Engineer: The target is a DUF1642 domain-containing protein: MKRYKLKKDTLCAKAGTVFEERVDEFDGKILINEEFKYKIIVDCVDNFDDWLEEIPEHKRPRAEYGEKYHYINDCGDIVEDYKDEDDSDDYCYSIGNYGLTVKELEVKREYNIARQTLLDDAEGGKFIDYVDNWYVFKSIIDWAPGNSSTYMPGVIYFRTKNTAIKSLKEHKEQWEIVRKYETGEK

The starting design is a 69-residue minibinder: MILIESEDKIVVEDPDEVEELLKKGDYPIKPNKGGVYLDKKELKESGYTEEEIKEILRAARKVVKEYRR

Structure prediction before any mutation:
């Protein structure tokens, strides 16, 4: 969804107000701010770039028509394909099984394998309200088990404290692979 | 030139010659610093019905759209 920022003050909307592009049945292409209920009809704007600036989107890279992309197949191999006009790459892209380079997919495959090993160590643990929920974290000093009664998305919750400790003892390499990937190190 | 609508107003900033075309519509446009506007509350207070207000605003949008072309 394209978004635009207003560049100059108006009677109602101030410079910096963000608008989202939509298509209206009667007015065609419009820009909407839902918070303040402002509407701009694009066909009623002259010198568009004087008033509005497109806000760049931070999106995962995706191949352009005719360019290469890669995915991991059902044998675990990284394969290459070419972007076509019918968006046959949609599901690979949407589930994150997608990269513009082989190296990117090699790193992702290694991360996925390591993370699955750590999930297996958790022995089916799930977050449960009102109890100590064990997980693993890295402090400035070293890795350690922790617990929480507050749900944190993305955290691997272990069935017990001892399973978390065992995971650290037996799979510290996998914890490092996961950390490096998630912090952007290397 | 830009036309912006809020719940209460249609605002035209930097209207150039469009201001004079809007005046031909025989409805009470108001001057503002850098532009003109139509206020829906003021139209109601002047006795226009909701349907009349809708038509006034539609006509104003059309004037701006056609001038821009």

How does it sit?

Analyst: All structures and binding effects here come from prediction, not laboratory measurement. The binder's first strand forms backbone hydrogen bonds with target Lys39 and Cys44, while its Ile2 and Ile4 rest on hydrophobic residues, including target Ile40. Its second strand lies by target Leu11, and its third helix faces target Ile41 through Asp46.

Engineer: Is proline in place of first-strand Leu3, with arginine in place of loop residue Asp14, a gain or a loss?

Analyst: A large predicted loss, with no reliable placement on the target. Leu3 hydrogen-bonds through its backbone to target Cys44, and Asp14 touches target Trp51. Proline lacks an amide hydrogen and suits strands poorly, but either change could be responsible.

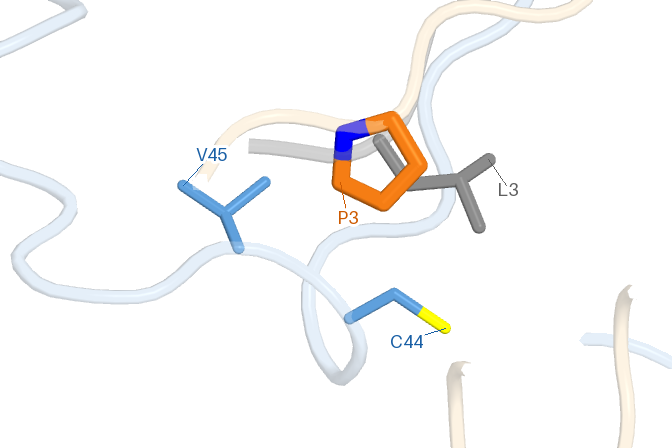
Proline replaces Leu3 near target Cys44 and Val45, with the old side chain gray, the new orange and the target blue. In every panel, a dashed line is a polar contact in that particular model; the description keeps to bonds found in a majority of the models.

Engineer: Would threonine in place of Ile2, with asparagine in place of loop residue Glu7, disrupt binding?

Analyst: Yes, severely in the prediction, which finds no dependable pose. Ile2 nestles against target Ile40, Val45 and Trp51, a greasy patch that probably suits polar threonine less. Asparagine also removes the charge that pairs with target Lys37.

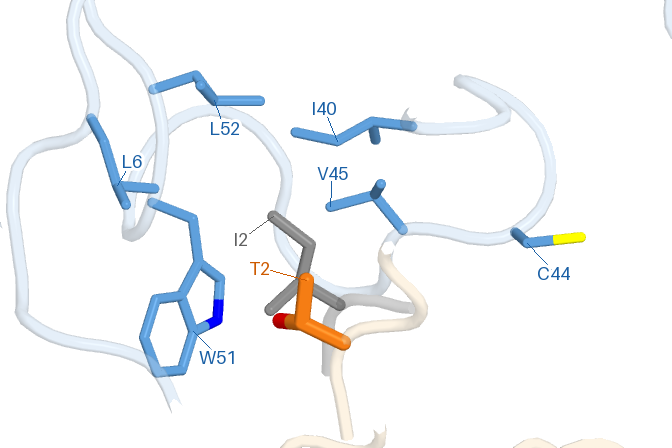
Threonine replaces Ile2 near target Ile40, Val45 and Trp51.

Engineer: Does aspartate in place of second-strand Glu13, with leucine in place of helical Lys65, at least match the starting design?

Analyst: No, it is predicted to fall far short. Asp13 keeps glutamate's contacts with target Thr10, Leu11 and Trp51. Leu65 touches target Asp43 and Cys44 but cannot form lysine's salt bridge to Asp43. That may matter, though the changes aren't separated.

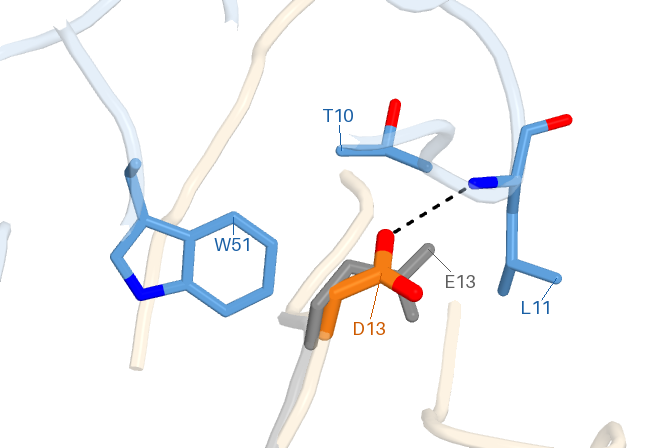
Aspartate replaces Glu13 beside target Thr10, Leu11 and Trp51.

Engineer: How do you read leucine in place of loop residue Tyr27, with arginine in place of Lys65?

Analyst: Seemingly a gain in predicted binding, so both carry into the current lead. Neither residue at binder position 27 touches the target consistently. Arg65 stays against target Asp43 and bridges to target Asp27. Its broad, positive tip plausibly suits these acids, but Leu27 could contribute indirectly.

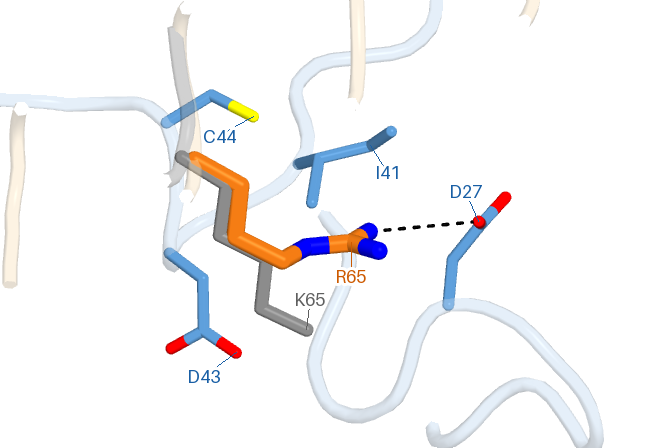
Arginine replaces Lys65 near target Asp27 and Asp43.

Engineer: Would isoleucine in place of Val64, in the same helix, be preferred over the current lead?

Analyst: No, the lead is predicted to bind better. Both side chains touch target Cys44, but binder Leu3 loses its backbone hydrogen bond there. The extra bulk may nudge the strand away, and new salt bridges elsewhere don't compensate.

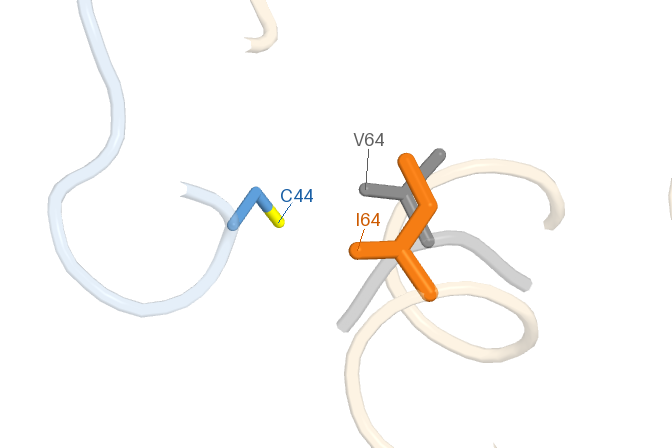
Isoleucine replaces Val64 beside target Cys44.

Engineer: Is binding preserved, improved or reduced with arginine in place of Lys9 and threonine in place of Asn32, both in strands?

Analyst: Preserved, by prediction, and the lead stays. Arg9 lies against target Leu11 as lysine does, while Thr32 only grazes it, suggesting that asparagine's contact there is dispensable.

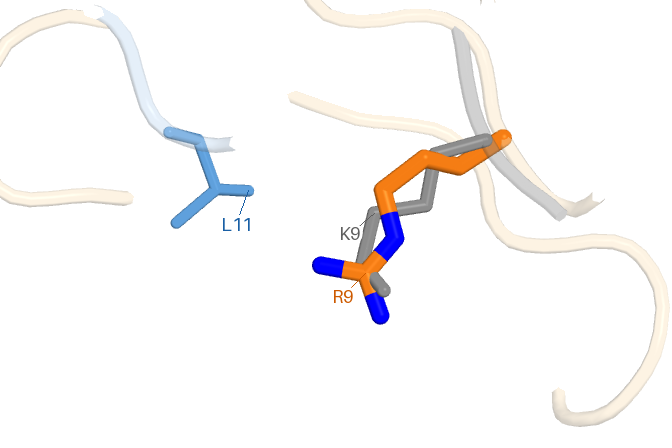
Arginine replaces Lys9 beside target Leu11.

Engineer: Is leucine in place of Asp14, alone, a gain or a loss?

Analyst: A large predicted loss, leaving no trustworthy pose. Leucine might seem a natural partner for target Trp51, so the contacts don't explain this. Aspartate may help shape the binder's loop, which would also fit the earlier arginine mutant.

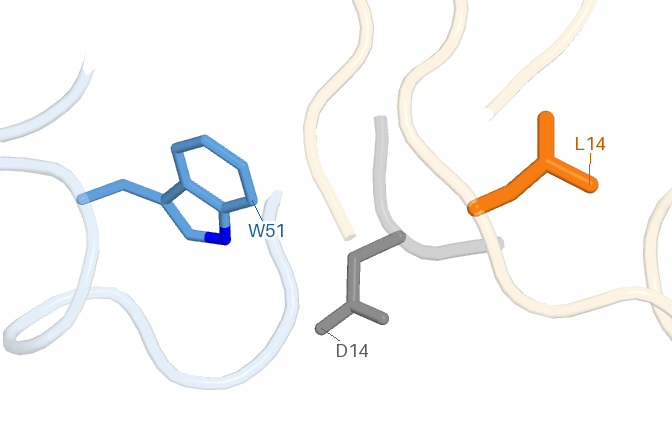
Leucine replaces Asp14 near target Trp51.

Engineer: Would lysine in place of both Arg61 and Arg65, along the helix, disrupt binding?

Analyst: No, predicted binding looks undisturbed, and the lead is unchanged. Lys61 rests on target Ile41, which arginine only brushes, but nears the like-charged target Lys39. Lys65 keeps the bridge to target Asp27, so that bridge doesn't require arginine.

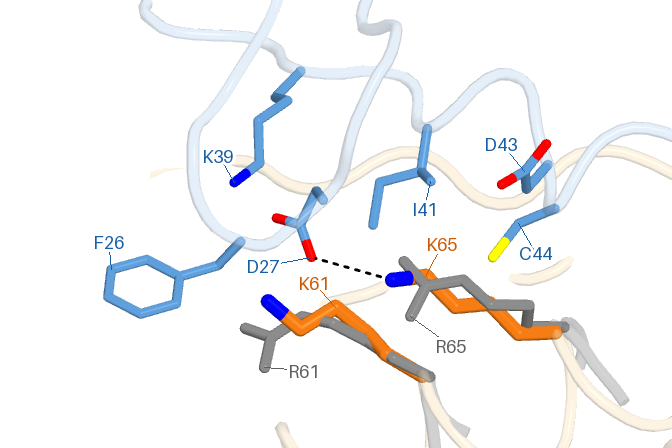
Lysines replace Arg61 and Arg65 near target Asp27, Lys39 and Ile41.

Engineer: Is a mutant with lysine in place of Glu7 and arginine in place of Glu13 at least as good as the lead?

Analyst: No, it falls far short in the prediction, with no convincing bound arrangement. Lys7 might repel target Lys37, and Arg13 might fit poorly by target Thr10 and Trp51. Neither charge reversal can be singled out.

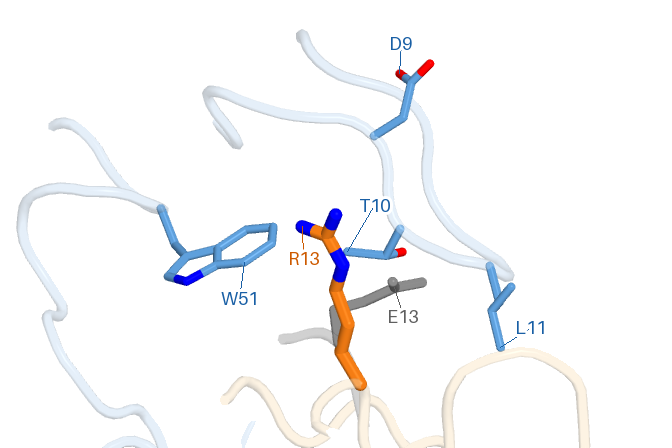
Arginine replaces Glu13 near target Thr10, Leu11 and Trp51.

Engineer: What is your view of leucine in place of Arg68, near the helix's end?

Analyst: Seemingly a gain in predicted binding, and it joins the lead. Arginine touches target Asp43, Val45 and Asp46 and hydrogen-bonds to Val45's backbone. Leucine gives up that bond and settles against Cys44, Val45 and Asp46. Hydrophobic packing appears to be worth more here.

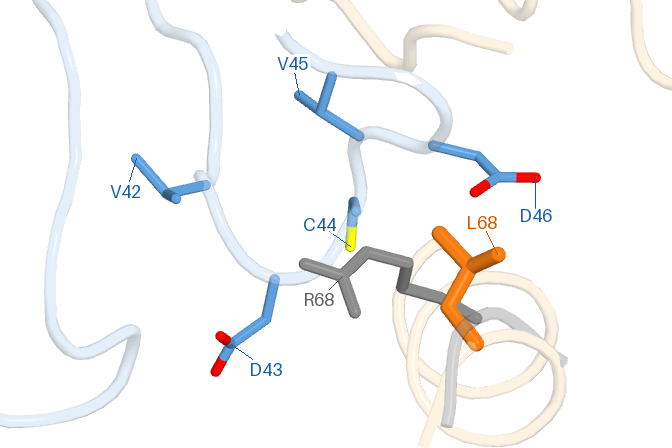
Leucine replaces Arg68 beside target Cys44, Val45 and Asp46.

Engineer: Would glycine in place of Arg61 be preferred over this lead?

Analyst: No, the lead is predicted to bind far better. Arg61 now rests on target Ile41. Glycine loses that contact, and binder Arg65 loses its bridge to target Asp27. Glycine may also loosen the helix, whereas lysine keeps a long, helix-friendly side chain.

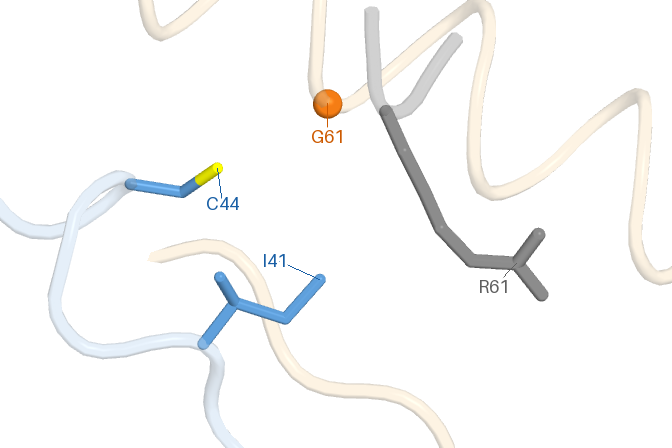
Glycine replaces Arg61 near target Ile41 and Cys44.

Engineer: Is binding preserved, improved or reduced with asparagine in place of first-strand Glu5?

Analyst: Sharply reduced, in the prediction. The backbone hydrogen bond to target Lys39 survives, but the packing against it goes, as does binder Arg65's bridge to target Asp27. Glutamate's length and negative charge probably suit that lysine better.

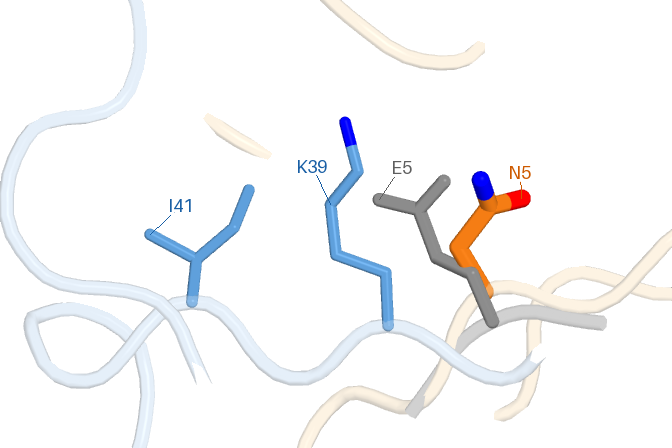
Asparagine replaces Glu5 near target Lys39 and Ile41.

Engineer: Is glutamate in place of fourth-strand Tyr37, with isoleucine in place of Arg65, a gain or a loss?

Analyst: A predicted loss. Glu37 drops tyrosine's contact with target Leu11. Ile65 touches target Cys44 but forfeits salt bridges to target Asp27 and Asp43. This echoes the Leu65 mutant, though both include a second change.

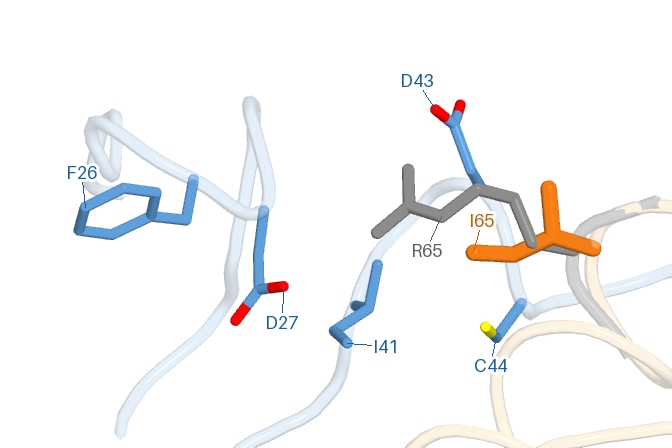
Isoleucine replaces Arg65 near target Asp27, Asp43 and Cys44.

Engineer: Would tryptophan in place of Leu3, with aspartate in place of Glu7, disrupt binding?

Analyst: Yes, predicted binding weakens. Asp7 still touches target Lys37. Trp3 touches target Cys44 but loses the backbone hydrogen bond, and binder Ile2 and Leu68 both leave target Val45. Crowding by the large ring is a possible cause.

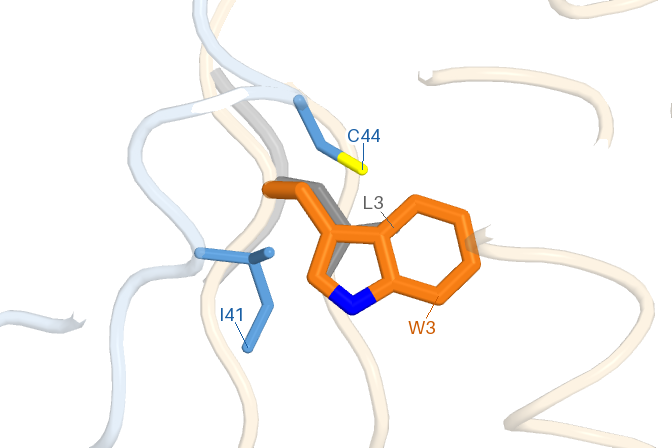
Tryptophan replaces Leu3 near target Ile41 and Cys44.

Engineer: Does methionine in place of Glu13 clear the bar set by the lead?

Analyst: Yes, it is predicted to match the lead, but isn't carried forward. Methionine loses the hydrogen bond to target Leu11's backbone and packs against Thr10, Leu11 and Trp51. Negative charge therefore seems unnecessary here.

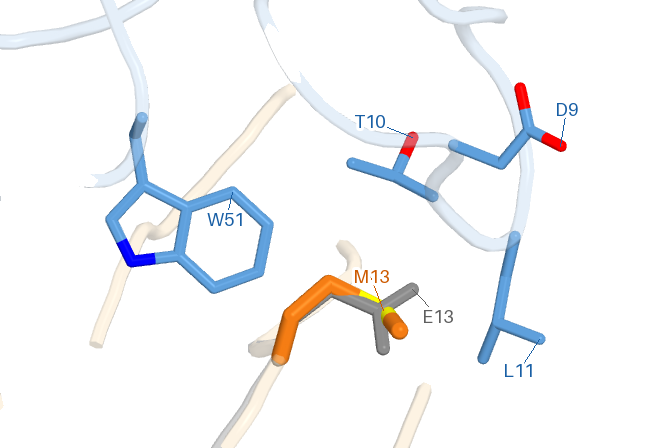
Methionine replaces Glu13 beside target Thr10, Leu11 and Trp51.

Engineer: Which design comes out best?

Analyst: The one carrying Leu27, Arg65 and Leu68, predicted to bind far better than the start: MILIESEDKIVVEDPDEVEELLKKGDLPIKPNKGGVYLDKKELKESGYTEEEIKEILRAARKVVREYLR

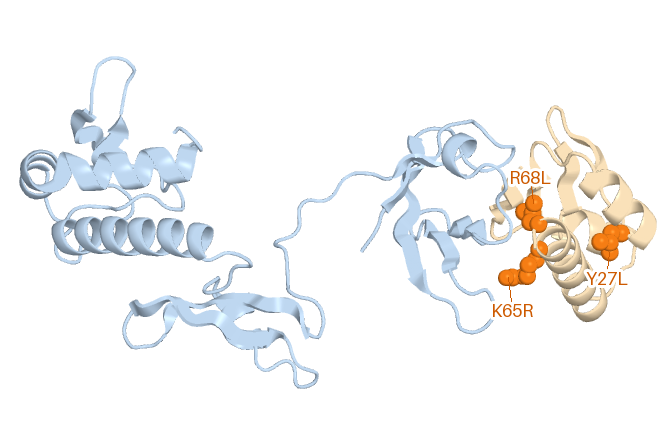
The final complex shows the target in pale blue, the binder in pale orange and the changed side chains as orange spheres.

Engineer: What does this target want from a binder?

Analyst: The predictions favor a first strand hydrogen-bonded to target Lys39 and Cys44, with hydrophobic Ile2 and Ile4 against target Ile40, and glutamate at binder position 5. Along the helix, they favor compact valine at 64, leucine at 68 against target Cys44 and Val45, a long side chain at 61 by target Ile41, and probably a positive charge at 65 facing target Asp27 and Asp43. Near target Trp51, they favor keeping binder Asp14, while position 13 accepts glutamate or methionine. They disfavor extra bulk around target Cys44, glycine at 61, asparagine at 5 and leucine at 14. Proline at 3 and charge reversals at 7 and 13 also look risky, though those appear only in paired changes.